# Varying a nanobody against immunity protein 53

The target, immunity protein 53 from Bacteroidota (possibly one domain of it): MEILDWIQNWFKDNCDGDWEQGEGIQITTLENPGWEIEIDISNTSIANITIDGILNEKSKKDWYGVKIENQRFTASGDAGKLKFLLELFREMIEKIEN

The starting nanobody: EVQLQASGGGLVQAGGSLRLSCAASGSFLSLVAMAWYRQSPGKERELVAKSKGDDSEEADSVKGRFTISNDAAKNTVDLQMNSLKPEDTAVYYCNAQDEYAILDPLINIHVWGQGTQVTVSS

The predicted pose of the binder on its target:
Amino acid sequence: MEILDWIQNWFKDNCDGDWEQGEGIQITTLENPGWEIEIDISNTSIANITIDGILNEKSKKDWYGVKIENQRFTASGDAGKLKFLLELFREMIEKIEN
Amino acid sequence: EVQLQASGGGLVQAGGSLRLSCAASGSFLSLVAMAWYRQSPGKERELVAKSKGDDSEEADSVKGRFTISNDAAKNTVDLQMNSLKPEDTAVYYCNAQDEYAILDPLINIHVWGQGTQVTVSS
Repeated sequence: MEILDWIQNWFKDNCDGDWEQGEGIQITTLENPGWEIEIDISNTSIANITIDGILNEKSKKDWYGVKIENQRFTASGDAGKLKFLLELFREMIEKIEN
Repeated sequence: EVQLQASGGGLVQAGGSLRLSCAASGSFLSLVAMAWYRQSPGKERELVAKSKGDDSEEADSVKGRFTISNDAAKNTVDLQMNSLKPEDTAVYYCNAQDEYAILDPLINIHVWGQGTQVTVSS
């Protein structure tokens, strides 16, 4: 399944009348340049998970970071990483659920 | 999905003992470290004891008083707490840790159980 279809379906499946009225999924640009993805994981299958923050930086044009704290998935990366960051979230959801 | 259920807390007098138990469901816990953390009001969650394989690690503040043990057949980790002091009062959280490679360096994933209150009266 293509990542855009996957994230759309995941969002649909998490809508329960309350969750989607919060912060949901936020995708923004960074000054680096880069991308940041923030996903509210409260009331999800991974609500009880945390991840120690990491930063992997090979160069100014090849970097990403991820953490989970306070029931919020936060991932950021360079301008070419948008798809990669969404795939990272998908991999974590699929690994933990199965 | 992986879930951790902590139990065994309660009220006890200083000098007393309690045994906390954590039951895990899910496929990866037999391959990871398990630990107990605690959190007092207004403080950050701190490591109390950790079991990984045959090794154990205890915080300096509880060395000689607390013992962590695991039972892989039952997927449980227990914390035996002896010689309890009022400063041990906290919510205790069971934790399972997996090191997980995803495209790049290993990521430490923590699964948290619901807390169990321990109160030590003077």

The nanobody's CDR3 loop lay across target strand residues I49, I51, I54 and N56 and helix residues F84, E91 and K95. Binder H110 and framework residue W112 made backbone hydrogen bonds to target T50 and N48, respectively. Numbering is sequential along each chain, not an antibody scheme. All structures and outcomes here were computed, not measured.

## 1. I109L/V111L

Binder I109 rested on target I49 and I51, and V111 on I49. With both changed to leucine, predicted binding suffered badly. No reliable pose emerged. The strand may have suited β-branched side chains, though neither swap was tested alone.

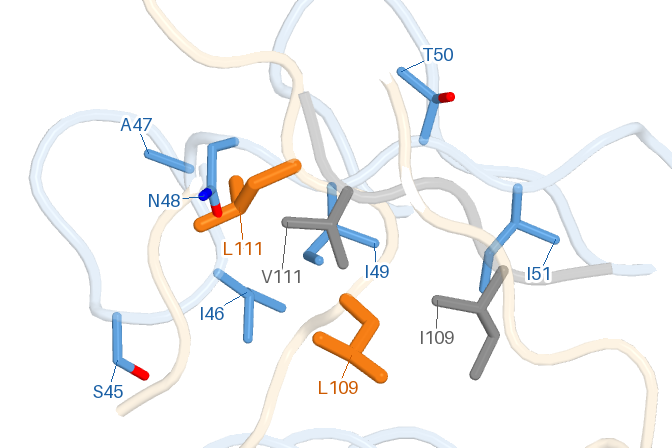
I109L/V111L overlaid on the earlier pose near target I49, T50 and I51, with old side chains gray, new ones orange and target residues blue. Dashes in these pictures mark polar contacts in a single prediction; the text goes by what most predictions agree on, which may be fewer bonds.

## 2. I102L/D104E/I109P

Binder I102 touched target E91, D104 grazed N56 and Y64, and I109 met I49 and I51. After these swaps, predicted affinity fell sharply. The complex could not be modelled confidently. Proline, which restricts the backbone, was a plausible but unproven cause.

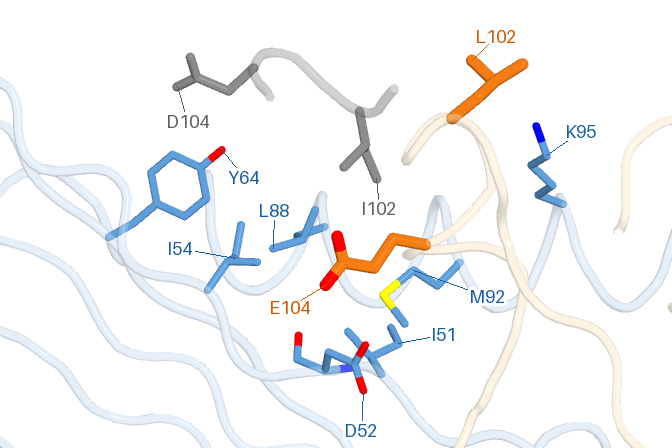
I102L and D104E overlaid on the earlier pose near target I54, Y64, L88 and M92.

## 3. Y100I/D104E/I109F

Binder Y100, which leaned on target K95, changed along with the same D104 and I109. The trio made modelled binding much weaker. Again no dependable pose showed which swap mattered, and the starting design remained the current lead.

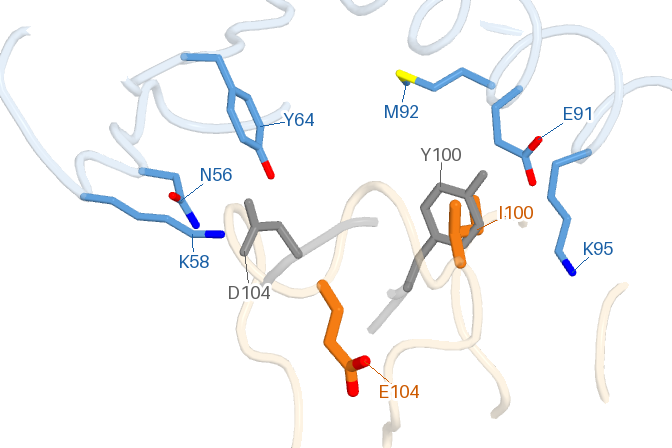
Y100I and D104E near target N56, Y64 and K95.

## 4. Y100W

Here binder Y100, on target K95, changed alone. Under Y100W, predicted binding was better, and this variant became the current lead. Tryptophan reached target M92 and I96 as well as K95, its larger ring probably covering more of the helix's nonpolar face. Binder N108 also gained a backbone hydrogen bond to target D52.

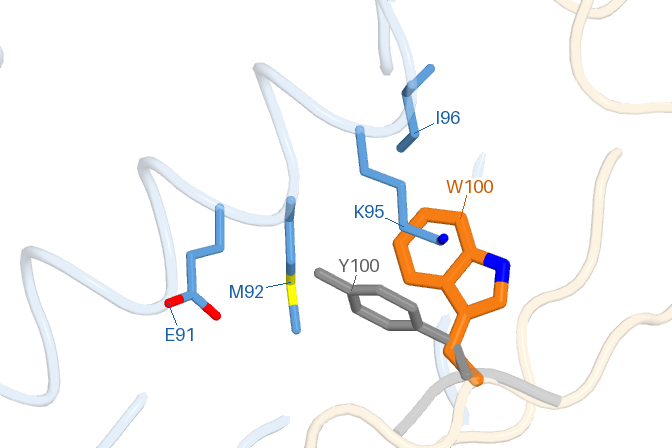
Y100W beside target M92, K95 and I96.

## 5. P105D

In the current lead, binder P105 sat against target I54. With aspartate there, binding was expected to increase, and the swap was kept. D105 hydrogen-bonded to target N56 and Y64, probably suiting this polar spot as proline's side chain could not. The loop also resettled: binder L103 left target I54 and Y64, while I102 gained L88 and M92.

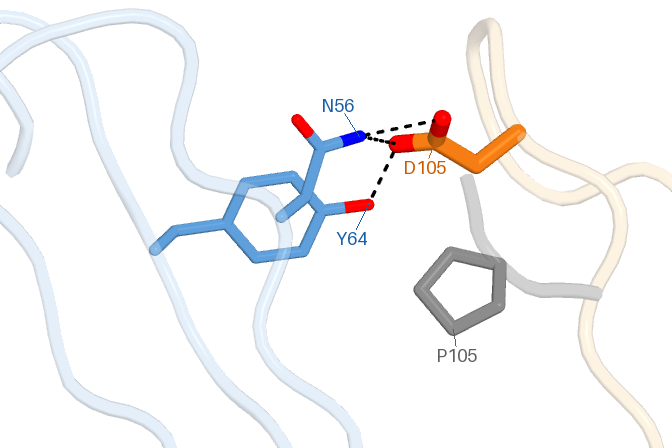
P105D beside target N56 and Y64, with the old binder overlaid on the new pose.

## 6. H110N

Binder H110 paired its backbone with that of target T50. With asparagine, predicted binding suffered greatly, and no trustworthy pose remained. The contacts did not explain this, since asparagine can make the same backbone bond.

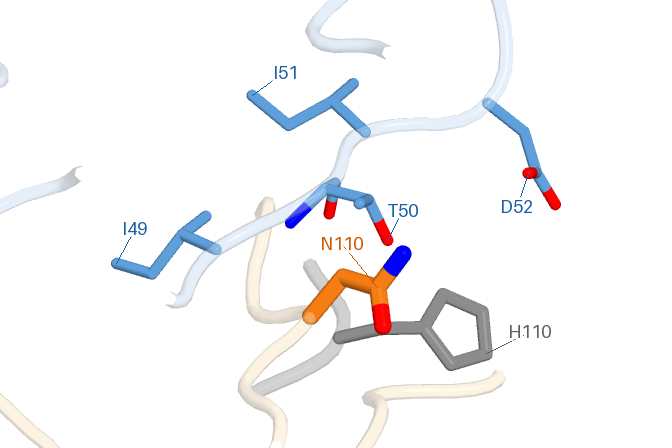
H110N overlaid on the earlier pose near target T50 and D52.

## 7. I102L/I109V

Binder I102 now touched target L88, E91, M92 and K95, while I109 lay on I49 and I51. As a result of the pair, predicted affinity increased, and both swaps entered the current lead. L102 kept its partners except K95, and V109 kept both isoleucines. A subtly better hydrophobic fit was possible, but neither swap could be credited alone.

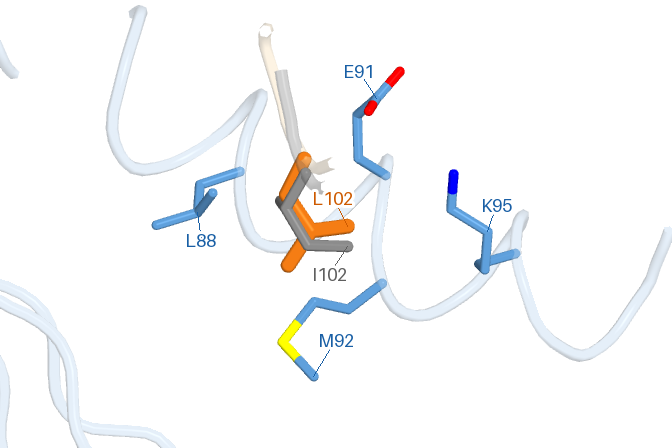
I102L among target L88, E91, M92 and K95.

## 8. H110N

Binder H110, still backbone-bonded to target T50, was swapped in the new lead. Asparagine made computed binding far weaker. Once more, no credible pose offered a reason.

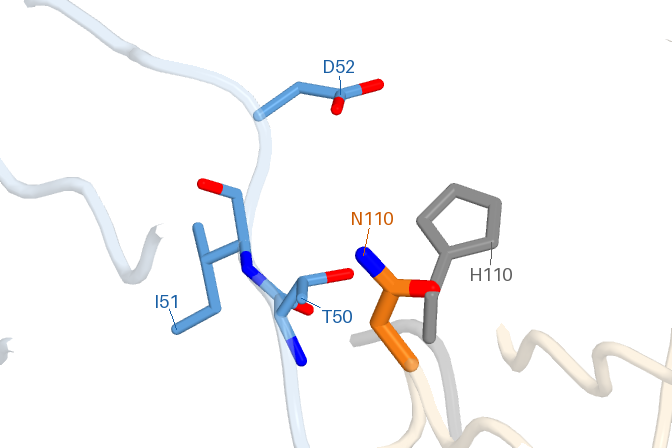
H110N overlaid on the earlier pose near target T50, I51 and D52.

## 9. D55E/A101N/H110N

Binder D55, in CDR2, had no steady contact, while the backbones of A101 and H110 bonded to target K95 and T50. Under these swaps, predicted binding was much worse. E55 stayed unengaged and N110 kept its bond, but N101 lost K95. Binder L29, L103 and W112 each lost a contact too, suggesting a general loosening.

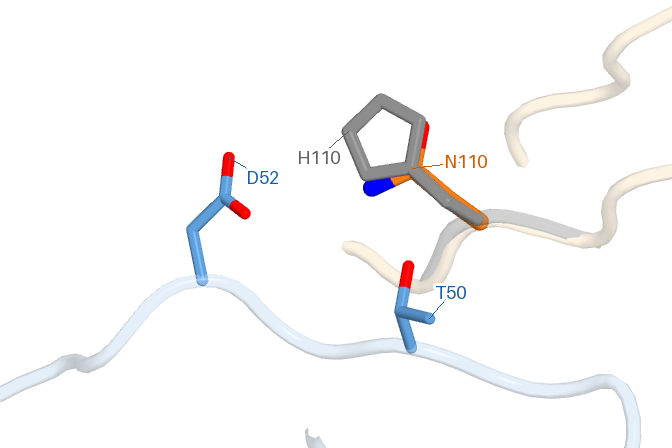
H110N beside target T50 and D52.

## 10. W100M/L102Y/L103W

Binder W100 covered target I49, M92, K95 and I96; L102 touched L88, E91 and M92; and L103 lay along F84, E87, L88 and E91. With all three replaced, binding was expected to drop far below the current lead's. M100 made no lasting contact, Y102 shifted to target M92 and K95, and W103 moved toward Y64 and V66. Bulky rings may have displaced the loop just as it lost its tryptophan anchor.

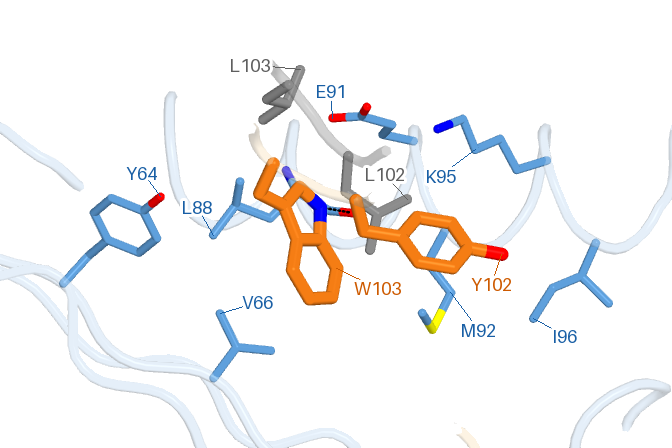
L103W and L102Y near target Y64, V66, L88, M92 and K95.

## 11. L29S/I107L/H110N

Binder L29, in CDR1, touched target K95, I107 lay on I51 and I54, and H110 paired with T50. With this combination, predicted binding suffered severely. No convincing pose was found, leaving the cause open.

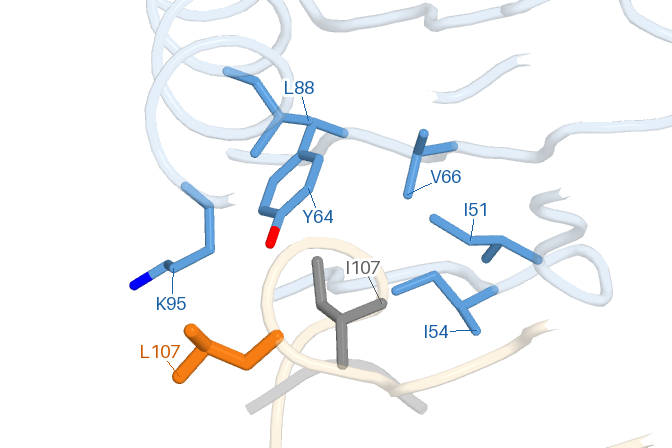
I107L overlaid on the earlier pose near target I51 and I54.

## 12. L29I/A101R/L102G

Binder L29 and the A101 backbone met target K95, and L102 rested on L88, E91 and M92. Following the swaps, predicted affinity decreased steeply. R101 kept the backbone bond, but I29 disengaged and G102 only brushed target E91 and K95. Losing leucine's hydrophobic bulk at 102 was a likely contributor.

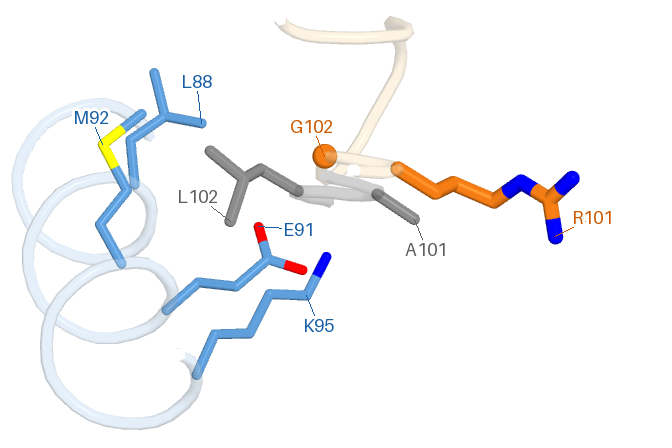
L102G and A101R near target L88, E91, M92 and K95.

## 13. L103K/I107V/V111I

Binder L103 lay along target F84, E87, L88 and E91, I107 on I51 and I54, and V111 on I49. These swaps made modelled binding weaker. K103 formed a salt bridge with target E87, and V107 and I111 kept their partners, but binder W100 lost target I49 and L29 lost K95. The charge pair apparently did not repay the disturbed packing.

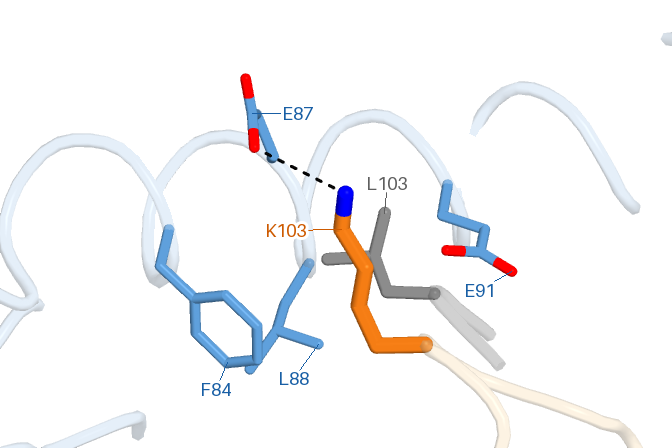
L103K beside target F84, E87, L88 and E91.

## 14. S56T

Binder S56, in CDR2, had no regular contact with the target. Under S56T, predicted binding was about the same, and the lead stood. Threonine also stayed clear of the interface, which probably explained the result.

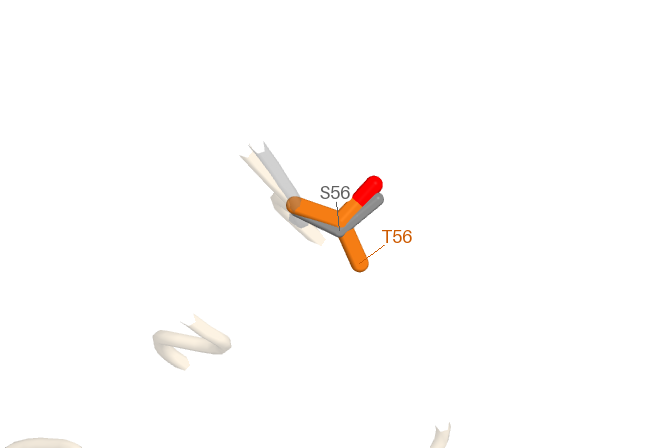
S56T, with no target residue near enough to draw.

## 15. L103P

Besides its packing, binder L103 made a backbone hydrogen bond to target E91. With proline there, binding was expected to decrease. P103 kept F84 and gained a backbone bond to target Y64, but left E87, L88 and E91. Its short ring and missing amide hydrogen probably weakened the hold on the helix, despite a new salt bridge from binder D104 to target K58.

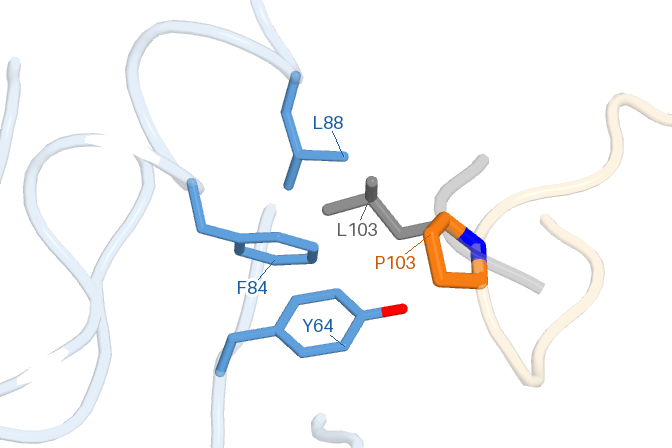
L103P near target Y64, F84 and L88, with the old binder overlaid on the new pose.

## 16. A101D

Binder A101 bonded to target K95 through its backbone. With aspartate, predicted binding was essentially unaffected, and the swap was not kept. The bond persisted, but no salt bridge to the lysine appeared, so the charge seemed to add little.

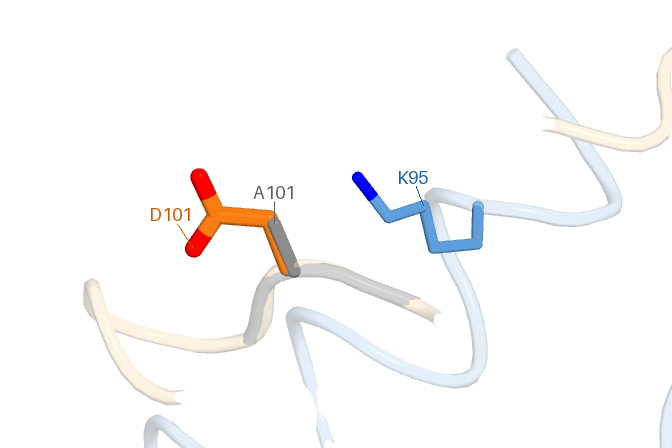
A101D beside target K95.

## 17. W100F

Binder W100 spanned target I49, M92, K95 and I96. As a result of W100F, predicted affinity fell a long way. Phenylalanine retained only K95 and I96, and binder L103 loosened from target E87 and E91. Like the original tyrosine, a single ring seemed too small for this patch.

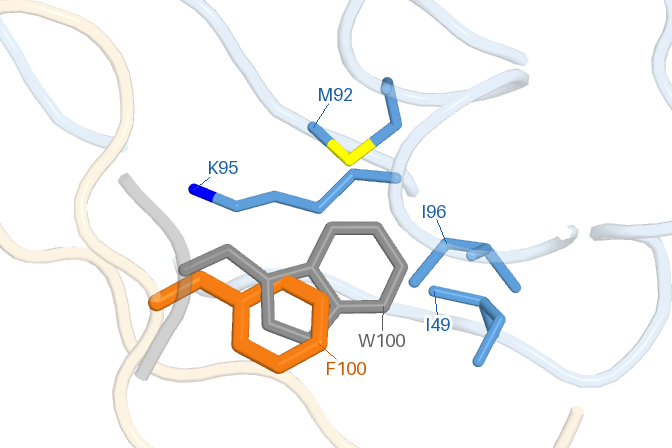
W100F near target I49, M92, K95 and I96.

## 18. Q97E

Binder Q97, early in CDR3, made no persistent target contact. Glutamate left computed binding about the same and was not adopted. It too found no partner, so its charge probably mattered little.

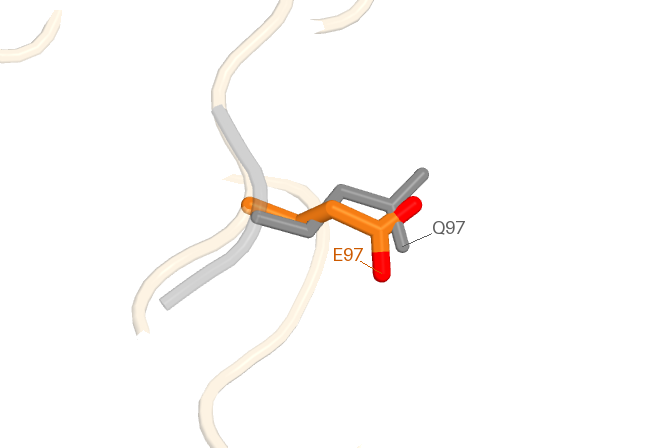
Q97E, with no target residue in drawing range.

## 19. L29S/N108M/H110N

Binder L29 rested on target K95, N108 skimmed I51, and H110 paired with T50. Under these swaps, predicted binding was better, and all three were kept. S29 hydrogen-bonded to K95, and N110 added packing on T50 to its backbone bond, while M108 still only skimmed I51.

Both L29S and H110N had appeared in variant 11, with I107L in place of N108M, and H110N alone had twice fared badly. Their effect thus seemed to depend on nearby residues, in a way the contacts did not explain.

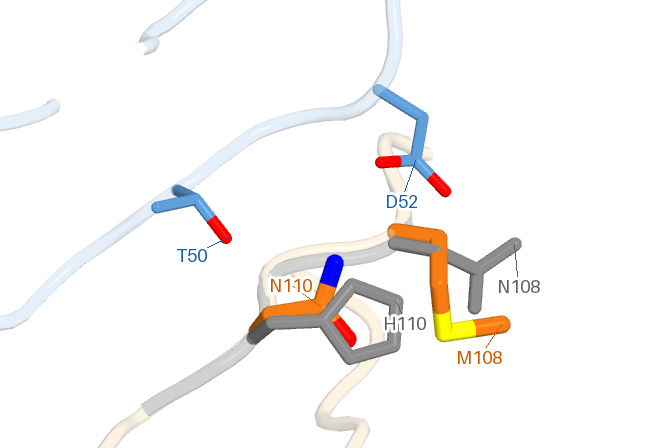
H110N and N108M near target T50 and D52.

## What the predictions favor

Variant 19 was the best design overall, carrying L29S/Y100W/I102L/P105D/N108M/I109V/H110N. It had a confidently modelled interface and was predicted to bind far better than the start.

Its sequence: EVQLQASGGGLVQAGGSLRLSCAASGSFSSLVAMAWYRQSPGKERELVAKSKGDDSEEADSVKGRFTISNDAAKNTVDLQMNSLKPEDTAVYYCNAQDEWALLDDLIMVNVWGQGTQVTVSS

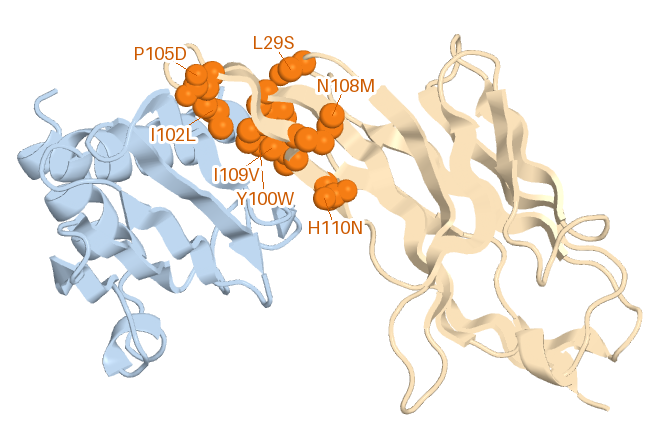
The final complex, with the target pale blue, the binder pale orange and side chains that differ from the start as orange spheres.

Against the target's helices, the predictions favored tryptophan at binder position 100, spanning M92, K95 and I96 and reaching strand residue I49. Leucines at 102 and 103 covered the neighboring surface around target F84, L88, E91 and M92.

Along the strands, they favored aspartate at 105 to hydrogen-bond with target N56 and Y64, and β-branched I107, V109 and V111 over target I49, I51 and I54. Binder 110 and 112 supplied backbone bonds to target T50 and N48. Asparagine at 110 was favored only together with S29 and M108.

The predictions argued against smaller residues at 100, proline at 103 and H110N alone. Glycine or tyrosine at 102, lysine or tryptophan at 103, and leucine, proline or phenylalanine at 109 were also suspect, though tested only in combinations. Conservative swaps at 56 and 97, away from the interface, offered no predicted gain.